Mutating a nanobody against a GNAT acetyltransferase

The target is an acetyltransferase (GNAT) family protein: MFTVSTDPARLDVALIHQYLSQQSYWGLGMPLETLERALANSLCFGLYGPDGRQAAFARVVTDRATFAWLCDVFVLPEYQGRGLGKQLVETVMAHPDLLGVRRFMLATLDAHSLYRRFGFQDLPTPERFLEIKKQNPYGVPTGN

The starting nanobody, numbered sequentially along its chain: EVQLVESGGGLVQAGGSLRLSCVASGITIEDTVMAWYRQPPGNERDWVATIISTVTWIADSVKGRFTVSRDNAKNTLYLQMNSLEPEDTATYYCWDYLRNIWGQGTLVTVSS

Modelled complex:
Amino acid sequence: MFTVSTDPARLDVALIHQYLSQQSYWGLGMPLETLERALANSLCFGLYGPDGRQAAFARVVTDRATFAWLCDVFVLPEYQGRGLGKQLVETVMAHPDLLGVRRFMLATLDAHSLYRRFGFQDLPTPERFLEIKKQNPYGVPTGN
Amino acid sequence: EVQLVESGGGLVQAGGSLRLSCVASGITIEDTVMAWYRQPPGNERDWVATIISTVTWIADSVKGRFTVSRDNAKNTLYLQMNSLEPEDTATYYCWDYLRNIWGQGTLVTVSS
Repeated sequence: MFTVSTDPARLDVALIHQYLSQQSYWGLGMPLETLERALANSLCFGLYGPDGRQAAFARVVTDRATFAWLCDVFVLPEYQGRGLGKQLVETVMAHPDLLGVRRFMLATLDAHSLYRRFGFQDLPTPERFLEIKKQNPYGVPTGN
Repeated sequence: EVQLVESGGGLVQAGGSLRLSCVASGITIEDTVMAWYRQPPGNERDWVATIISTVTWIADSVKGRFTVSRDNAKNTLYLQMNSLEPEDTATYYCWDYLRNIWGQGTLVTVSS
């Protein structure tokens, strides 16, 4: 029996930091201070097992009114294959503060089929979206 | 054609209970985000409850009194309303998130 909570006090920040900074392809080298600022300014979802240990995480950057960006979604490897990613995203999609946003976005390398179940689709007009993406923002060595 | 039809509203005394139903046709509601909203007389529509699969969220104003559920075999969404108060008087609507489709509503009147 796994439960999802948005209570910031329940987040295992060390666990989240270790995963994002050391294992994720998008967050390698992320400083702890950066994560802490992100957590304080986002709607965060932790997924917890019956022993109280955190098994999964998701973060939504949002004004809770017009826009939402789903990011930093992961299920720890030892908990994968149990439908927990689906449960986590279900909880995100059902959250009342996110129901009314005009645009709900995400980027994913390999989980398109999961998110399409909830109505996410390819951008119909991708040319309307622009980004500034900093190279190597956390200083990870690239001298191979 | 996608259609949502609410029923179960009526007049009830304060402290009473009602169960509202929302029968869906043209869609399967099992894996979709569905919600209940209510519109008190002369006021804007307020969020009441949301469900997807077995995950639910309930508005603070009715938490502990209202429960949302779904019967997949009947393709029907329910709102169980207990300990009703006069301020719960409203037209109740079910809503499909993905298609932005509303039912026509069912009126609940709670008398003092």

All structures and binding effects here are computed predictions, not measurements.

Q: The nanobody's Val33, in CDR1, rests against the target's Met93. How is binding affected by V33A?

A: Negatively, and by a lot, according to the model, which can no longer place the nanobody with confidence. Alanine lacks valine's branching methyl groups, so it may be too short to cover this hydrophobic spot.

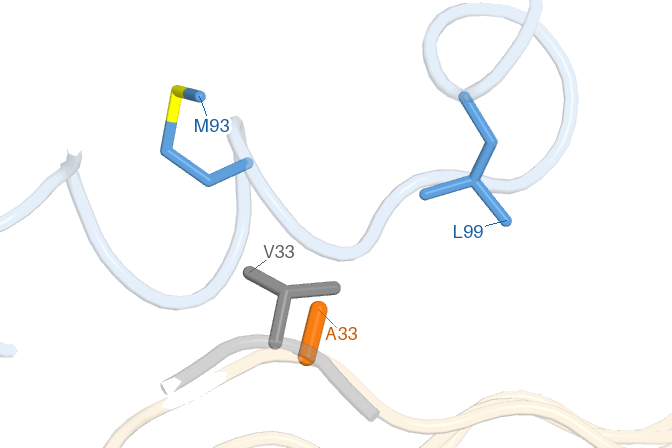
V33A near the target's Met93 and Leu99, with the old side chain in gray, the new one in orange and target residues in blue. In every panel, a dashed line is a polar contact in that particular model; some don't hold up in repeat predictions, and the text doesn't count them.

Q: Ser53, in CDR2, only grazes the target's Glu90. Would the S53Y variant be a stronger or a weaker candidate for binding?

A: Neither; it is predicted to be about equivalent. The tyrosine lies against Glu90 and the target's Phe118, but the added contact brings no clear benefit. The parent sequence, our best so far, keeps its serine.

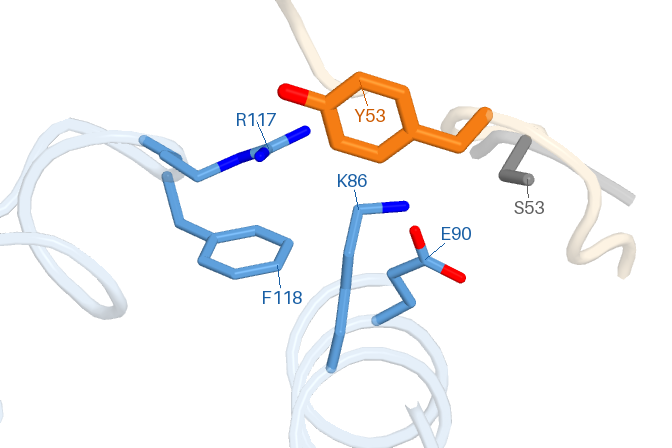
S53Y with the target's Lys86, Glu90, Arg117 and Phe118.

Q: Trp57, also in CDR2, leans on the target's Thr91, His95 and Pro96. Does W57L improve complementarity at the interface?

A: Yes, predicted binding improves. Leucine sits against the target's Ala94 and His95. Elsewhere, the nanobody's Ser53 gains a hydrogen bond to Glu90, while its Val33 eases off Met93. A smaller hydrophobic side chain may let CDR2 settle more comfortably on the target's helix. W57L joins the parent sequence.

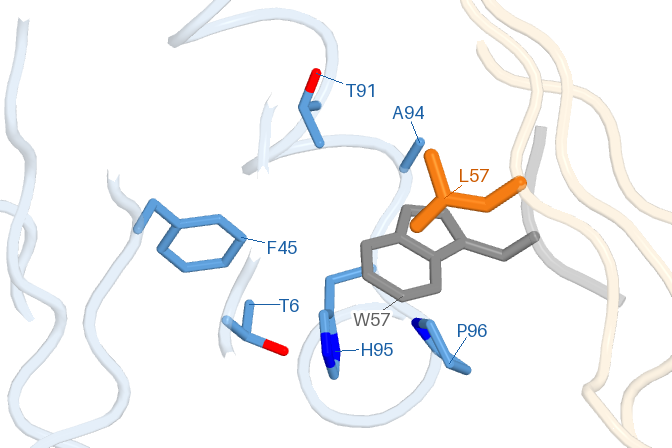
W57L with the target's Thr6, Phe45, Thr91, Ala94, His95 and Pro96.

Q: Ala35, in CDR1, makes only faint contact with the target's Leu99. What do you predict A35V does to target engagement?

A: Probably weaker engagement. Valine does press against Leu99, and the nanobody's Ser53 now rests on Glu90, but its Leu57 loses the target's His95. The extra bulk may nudge the nanobody out of its preferred position, so Ala35 stays.

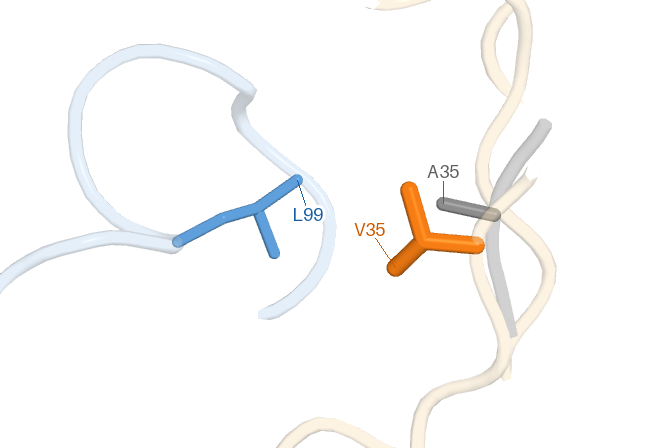
A35V beside the target's Leu99.

Q: Thr50, in CDR2, sits against the target's Ala94 and hydrogen-bonds to its backbone. How is binding affected by T50I?

A: Very negatively in the prediction, with no reliable bound arrangement. Isoleucine is branched like threonine, but it is larger and has no hydroxyl. It probably forfeits the hydrogen bond and crowds the site as well.

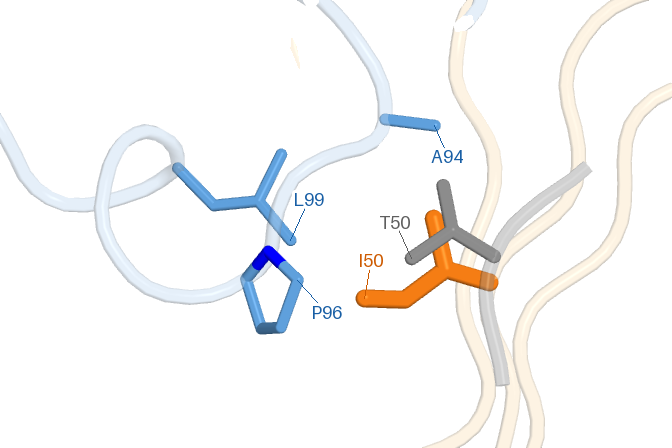
T50I with the target's Ala94, Pro96 and Leu99.

Q: Val55, in CDR2, contacts the target's Glu90 and Thr91. Would V55Y make a stronger or a weaker candidate?

A: Weaker, the model suggests. Tyrosine keeps both contacts and reaches the target's Ala94, but its neighbors pay for it. The nanobody's Ser53 loses its hydrogen bond to Glu90, and Leu57 comes away from Ala94 and His95. The ring seems to compete for surface that leucine was already using, and Val55 is retained.

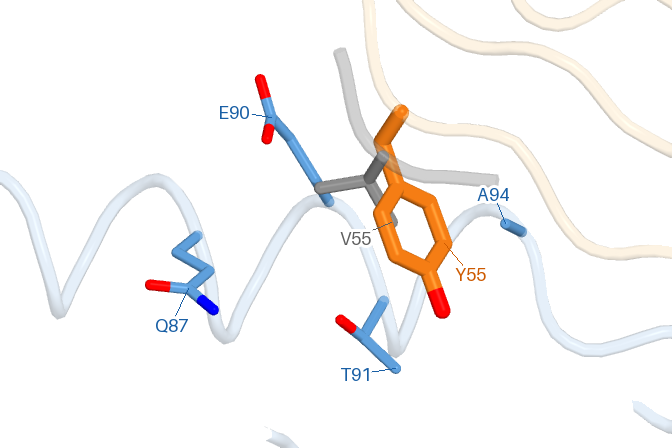
V55Y with the target's Gln87, Glu90, Thr91 and Ala94.

Q: The nanobody's Trp95, in CDR3, lies against the target's Leu99. Does W95Y improve the fit?

A: No, predicted binding worsens sharply, and the model cannot settle on a complex. Tyrosine is still aromatic, but it is smaller and carries a polar tip. Tryptophan's broad ring system may be needed to cover Leu99 or to support the nanobody's own binding face.

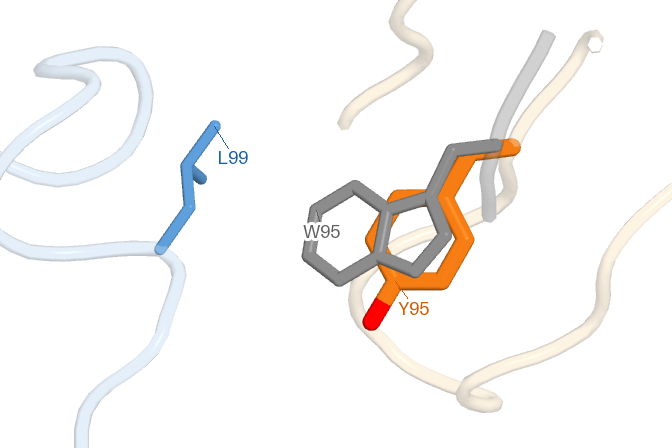
W95Y beside the target's Leu99.

Q: Back to the nanobody's Ala35 and its light touch on the target's Leu99. What consequence do you expect from A35W?

A: Probably much weaker engagement, as no trustworthy bound structure emerges. With valine a setback and tryptophan a larger one, the likeliest reading is that this position has little room to spare.

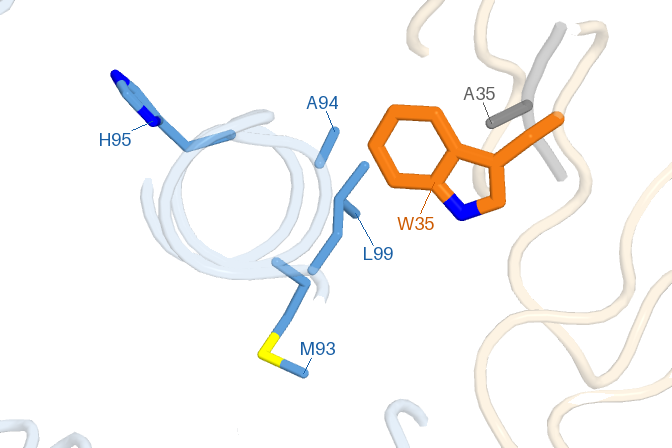
A35W with the target's Met93, Ala94, His95 and Leu99.

Q: Ile52, in CDR2, rests on the target's Glu90 and Phe118. How is binding affected by I52A?

A: Positively, by the model's reckoning. Alanine keeps the Glu90 contact and gives up Phe118. Glu90 now accepts hydrogen bonds from the side chain and backbone of the nanobody's Thr54 and from the backbone of Val55. The bond from Ser53 is lost, as is Leu57's contact with the target's His95. Removing bulk apparently lets the loop close around the glutamate, whose carboxylate is a good partner for backbone NH groups. I52A is carried forward alongside W57L.

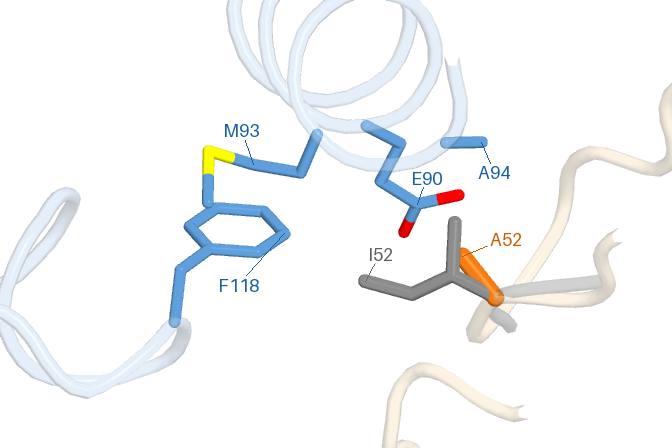
I52A with the target's Glu90, Met93, Ala94 and Phe118.

Q: Thr56, in CDR2, has no lasting contact with the target. Would T56I be a stronger or a weaker candidate?

A: Neither; the two look equivalent in the prediction. Isoleucine does not engage the target either, which likely explains why trading a polar side chain for a greasy one matters so little. The parent sequence is unchanged.

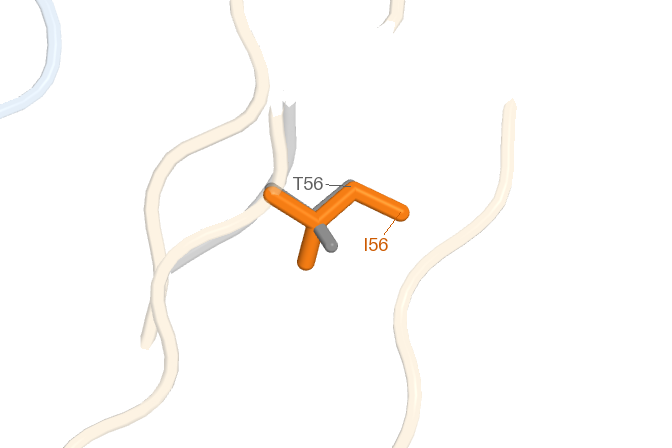
T56I, with no target residue near enough to draw.

Q: The nanobody's Thr50 still touches the target's Ala94 and bonds to its backbone. Does T50W improve complementarity?

A: No, binding is predicted to be far worse, and the nanobody's placement becomes uncertain. A large, rigid ring is probably too much for a spot so close to the target's main chain, and it cannot stand in for the short reach of a hydroxyl.

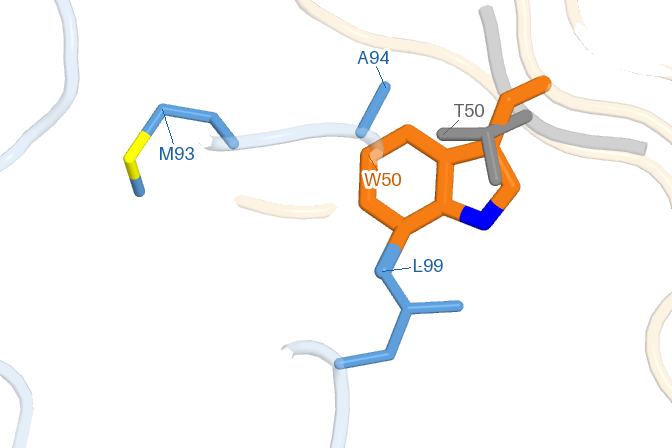
T50W with the target's Met93, Ala94 and Leu99.

Q: What do you predict if the same threonine, with its hydrogen bond to the target's Ala94, undergoes T50D?

A: Probably far weaker engagement, again without a dependable model of the complex. Aspartate is close to threonine in size, so bulk is an unlikely explanation. If the partner on Ala94 is the carbonyl oxygen, a charged aspartate has no hydrogen to offer it, and burying that charge would be costly.

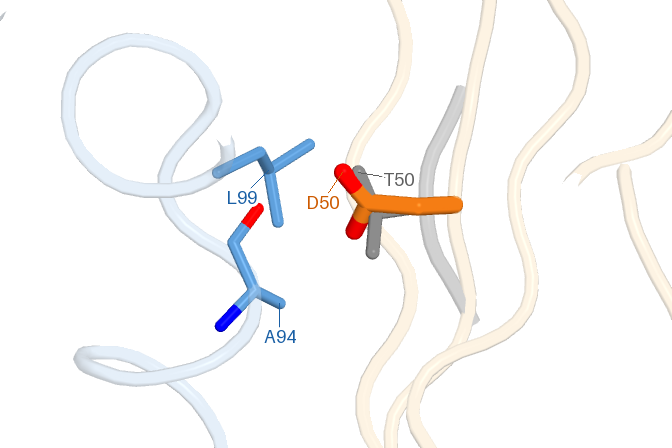
T50D with the target's Ala94 and Leu99.

Q: Thr54, in CDR2, hydrogen-bonds to the target's Glu90 through both side chain and backbone. How is binding affected by T54E?

A: It isn't, really, in the prediction. The new glutamate only brushes Glu90, the bonds from position 54 vanish, and so does the one from the nanobody's Val55. The contacts don't explain why this costs so little, and they caution against crediting the I52A gain to those bonds alone. Thr54 stays.

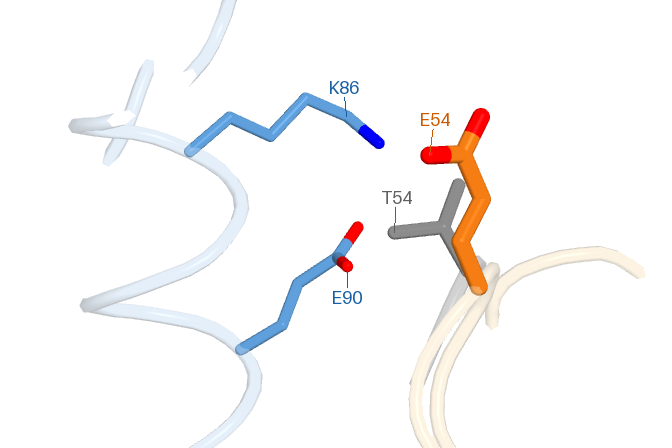
T54E with the target's Lys86 and Glu90.

Q: In the current parent sequence, Val33 just skims the target's Met93 and Leu99. Would V33F be a stronger or a weaker candidate?

A: Weaker, the model indicates. Phenylalanine reaches the target's Glu90, Met93, Ala94 and Phe118, but the nanobody's Val55 loses Thr91. The ring may prop CDR2 away from the helix. Since alanine also fared badly in an earlier parent, this position seems to suit a medium-sized side chain, and valine remains.

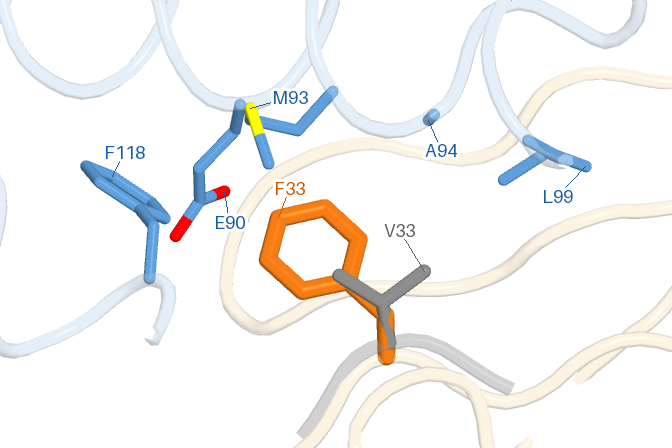
V33F with the target's Glu90, Met93, Ala94, Leu99 and Phe118.

Q: The nanobody's Thr50 continues to contact the target's Ala94 and bond to its backbone. Does T50S improve complementarity?

A: Yes, modelled binding improves. Serine preserves both interactions, and the nanobody's Val55 gains contact with the target's Gln87. Unlike isoleucine, tryptophan and aspartate, serine retains the hydroxyl, and shedding a methyl group may allow a closer fit. T50S enters the parent sequence.

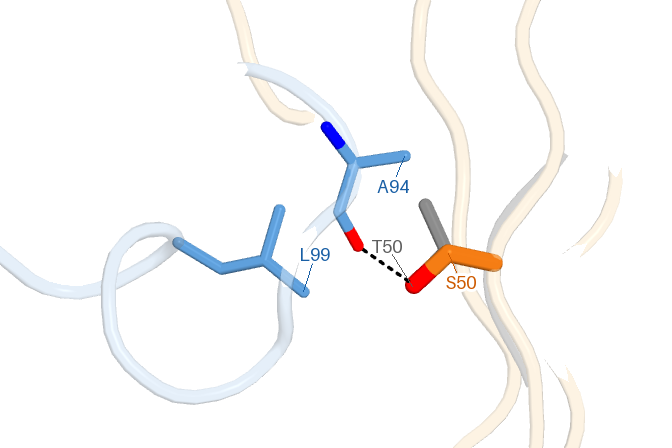
T50S with the target's Ala94 and Leu99.

The best design overall combines T50S, I52A and W57L. It is predicted to bind far better than the starting nanobody, and its interface is modelled with confidence.

Its sequence is: EVQLVESGGGLVQAGGSLRLSCVASGITIEDTVMAWYRQPPGNERDWVASIASTVTLIADSVKGRFTVSRDNAKNTLYLQMNSLEPEDTATYYCWDYLRNIWGQGTLVTVSS

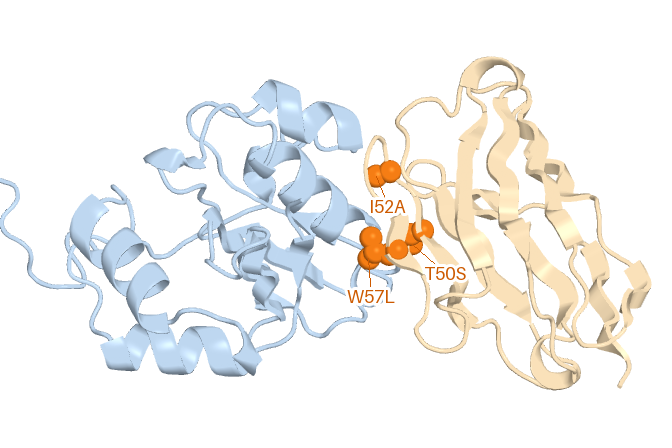
The whole final complex, with the target in pale blue, the nanobody in pale orange and the side chains that differ from the start as orange spheres.

So what does this target want? The predictions favor compact CDR2 side chains along the target's helical stretch from Gln87 to Ala94. Nanobody position 50 needs a small, neutral hydroxyl to bond to the backbone of Ala94, with serine preferred. Alanine at 52 leaves room around the target's Glu90, valine at 55 contacts Gln87, Glu90 and Thr91, and leucine at 57 covers Thr91 and Ala94. Thr54 bonds to Glu90 but appears replaceable, and positions 53 and 56 each tolerated the substitution tried.

Next to that, the predictions favor hydrophobic cover for the target's Met93, Pro96 and Leu99. The nanobody's medium-sized Val33 meets Met93, and its large Trp95 meets Leu99. Tyr97 rests on both, and the framework's Trp47 lies on Pro96, though neither of these nanobody residues was mutated.

The changes to avoid, on these predictions, are bulk or negative charge at 50, enlarging Ala35, aromatic rings at 33 or 55, and shrinking Val33 or Trp95. Larger side chains often touched more of the target without improving predicted binding, while every gain came from a smaller one that seems to let its neighbors fit better.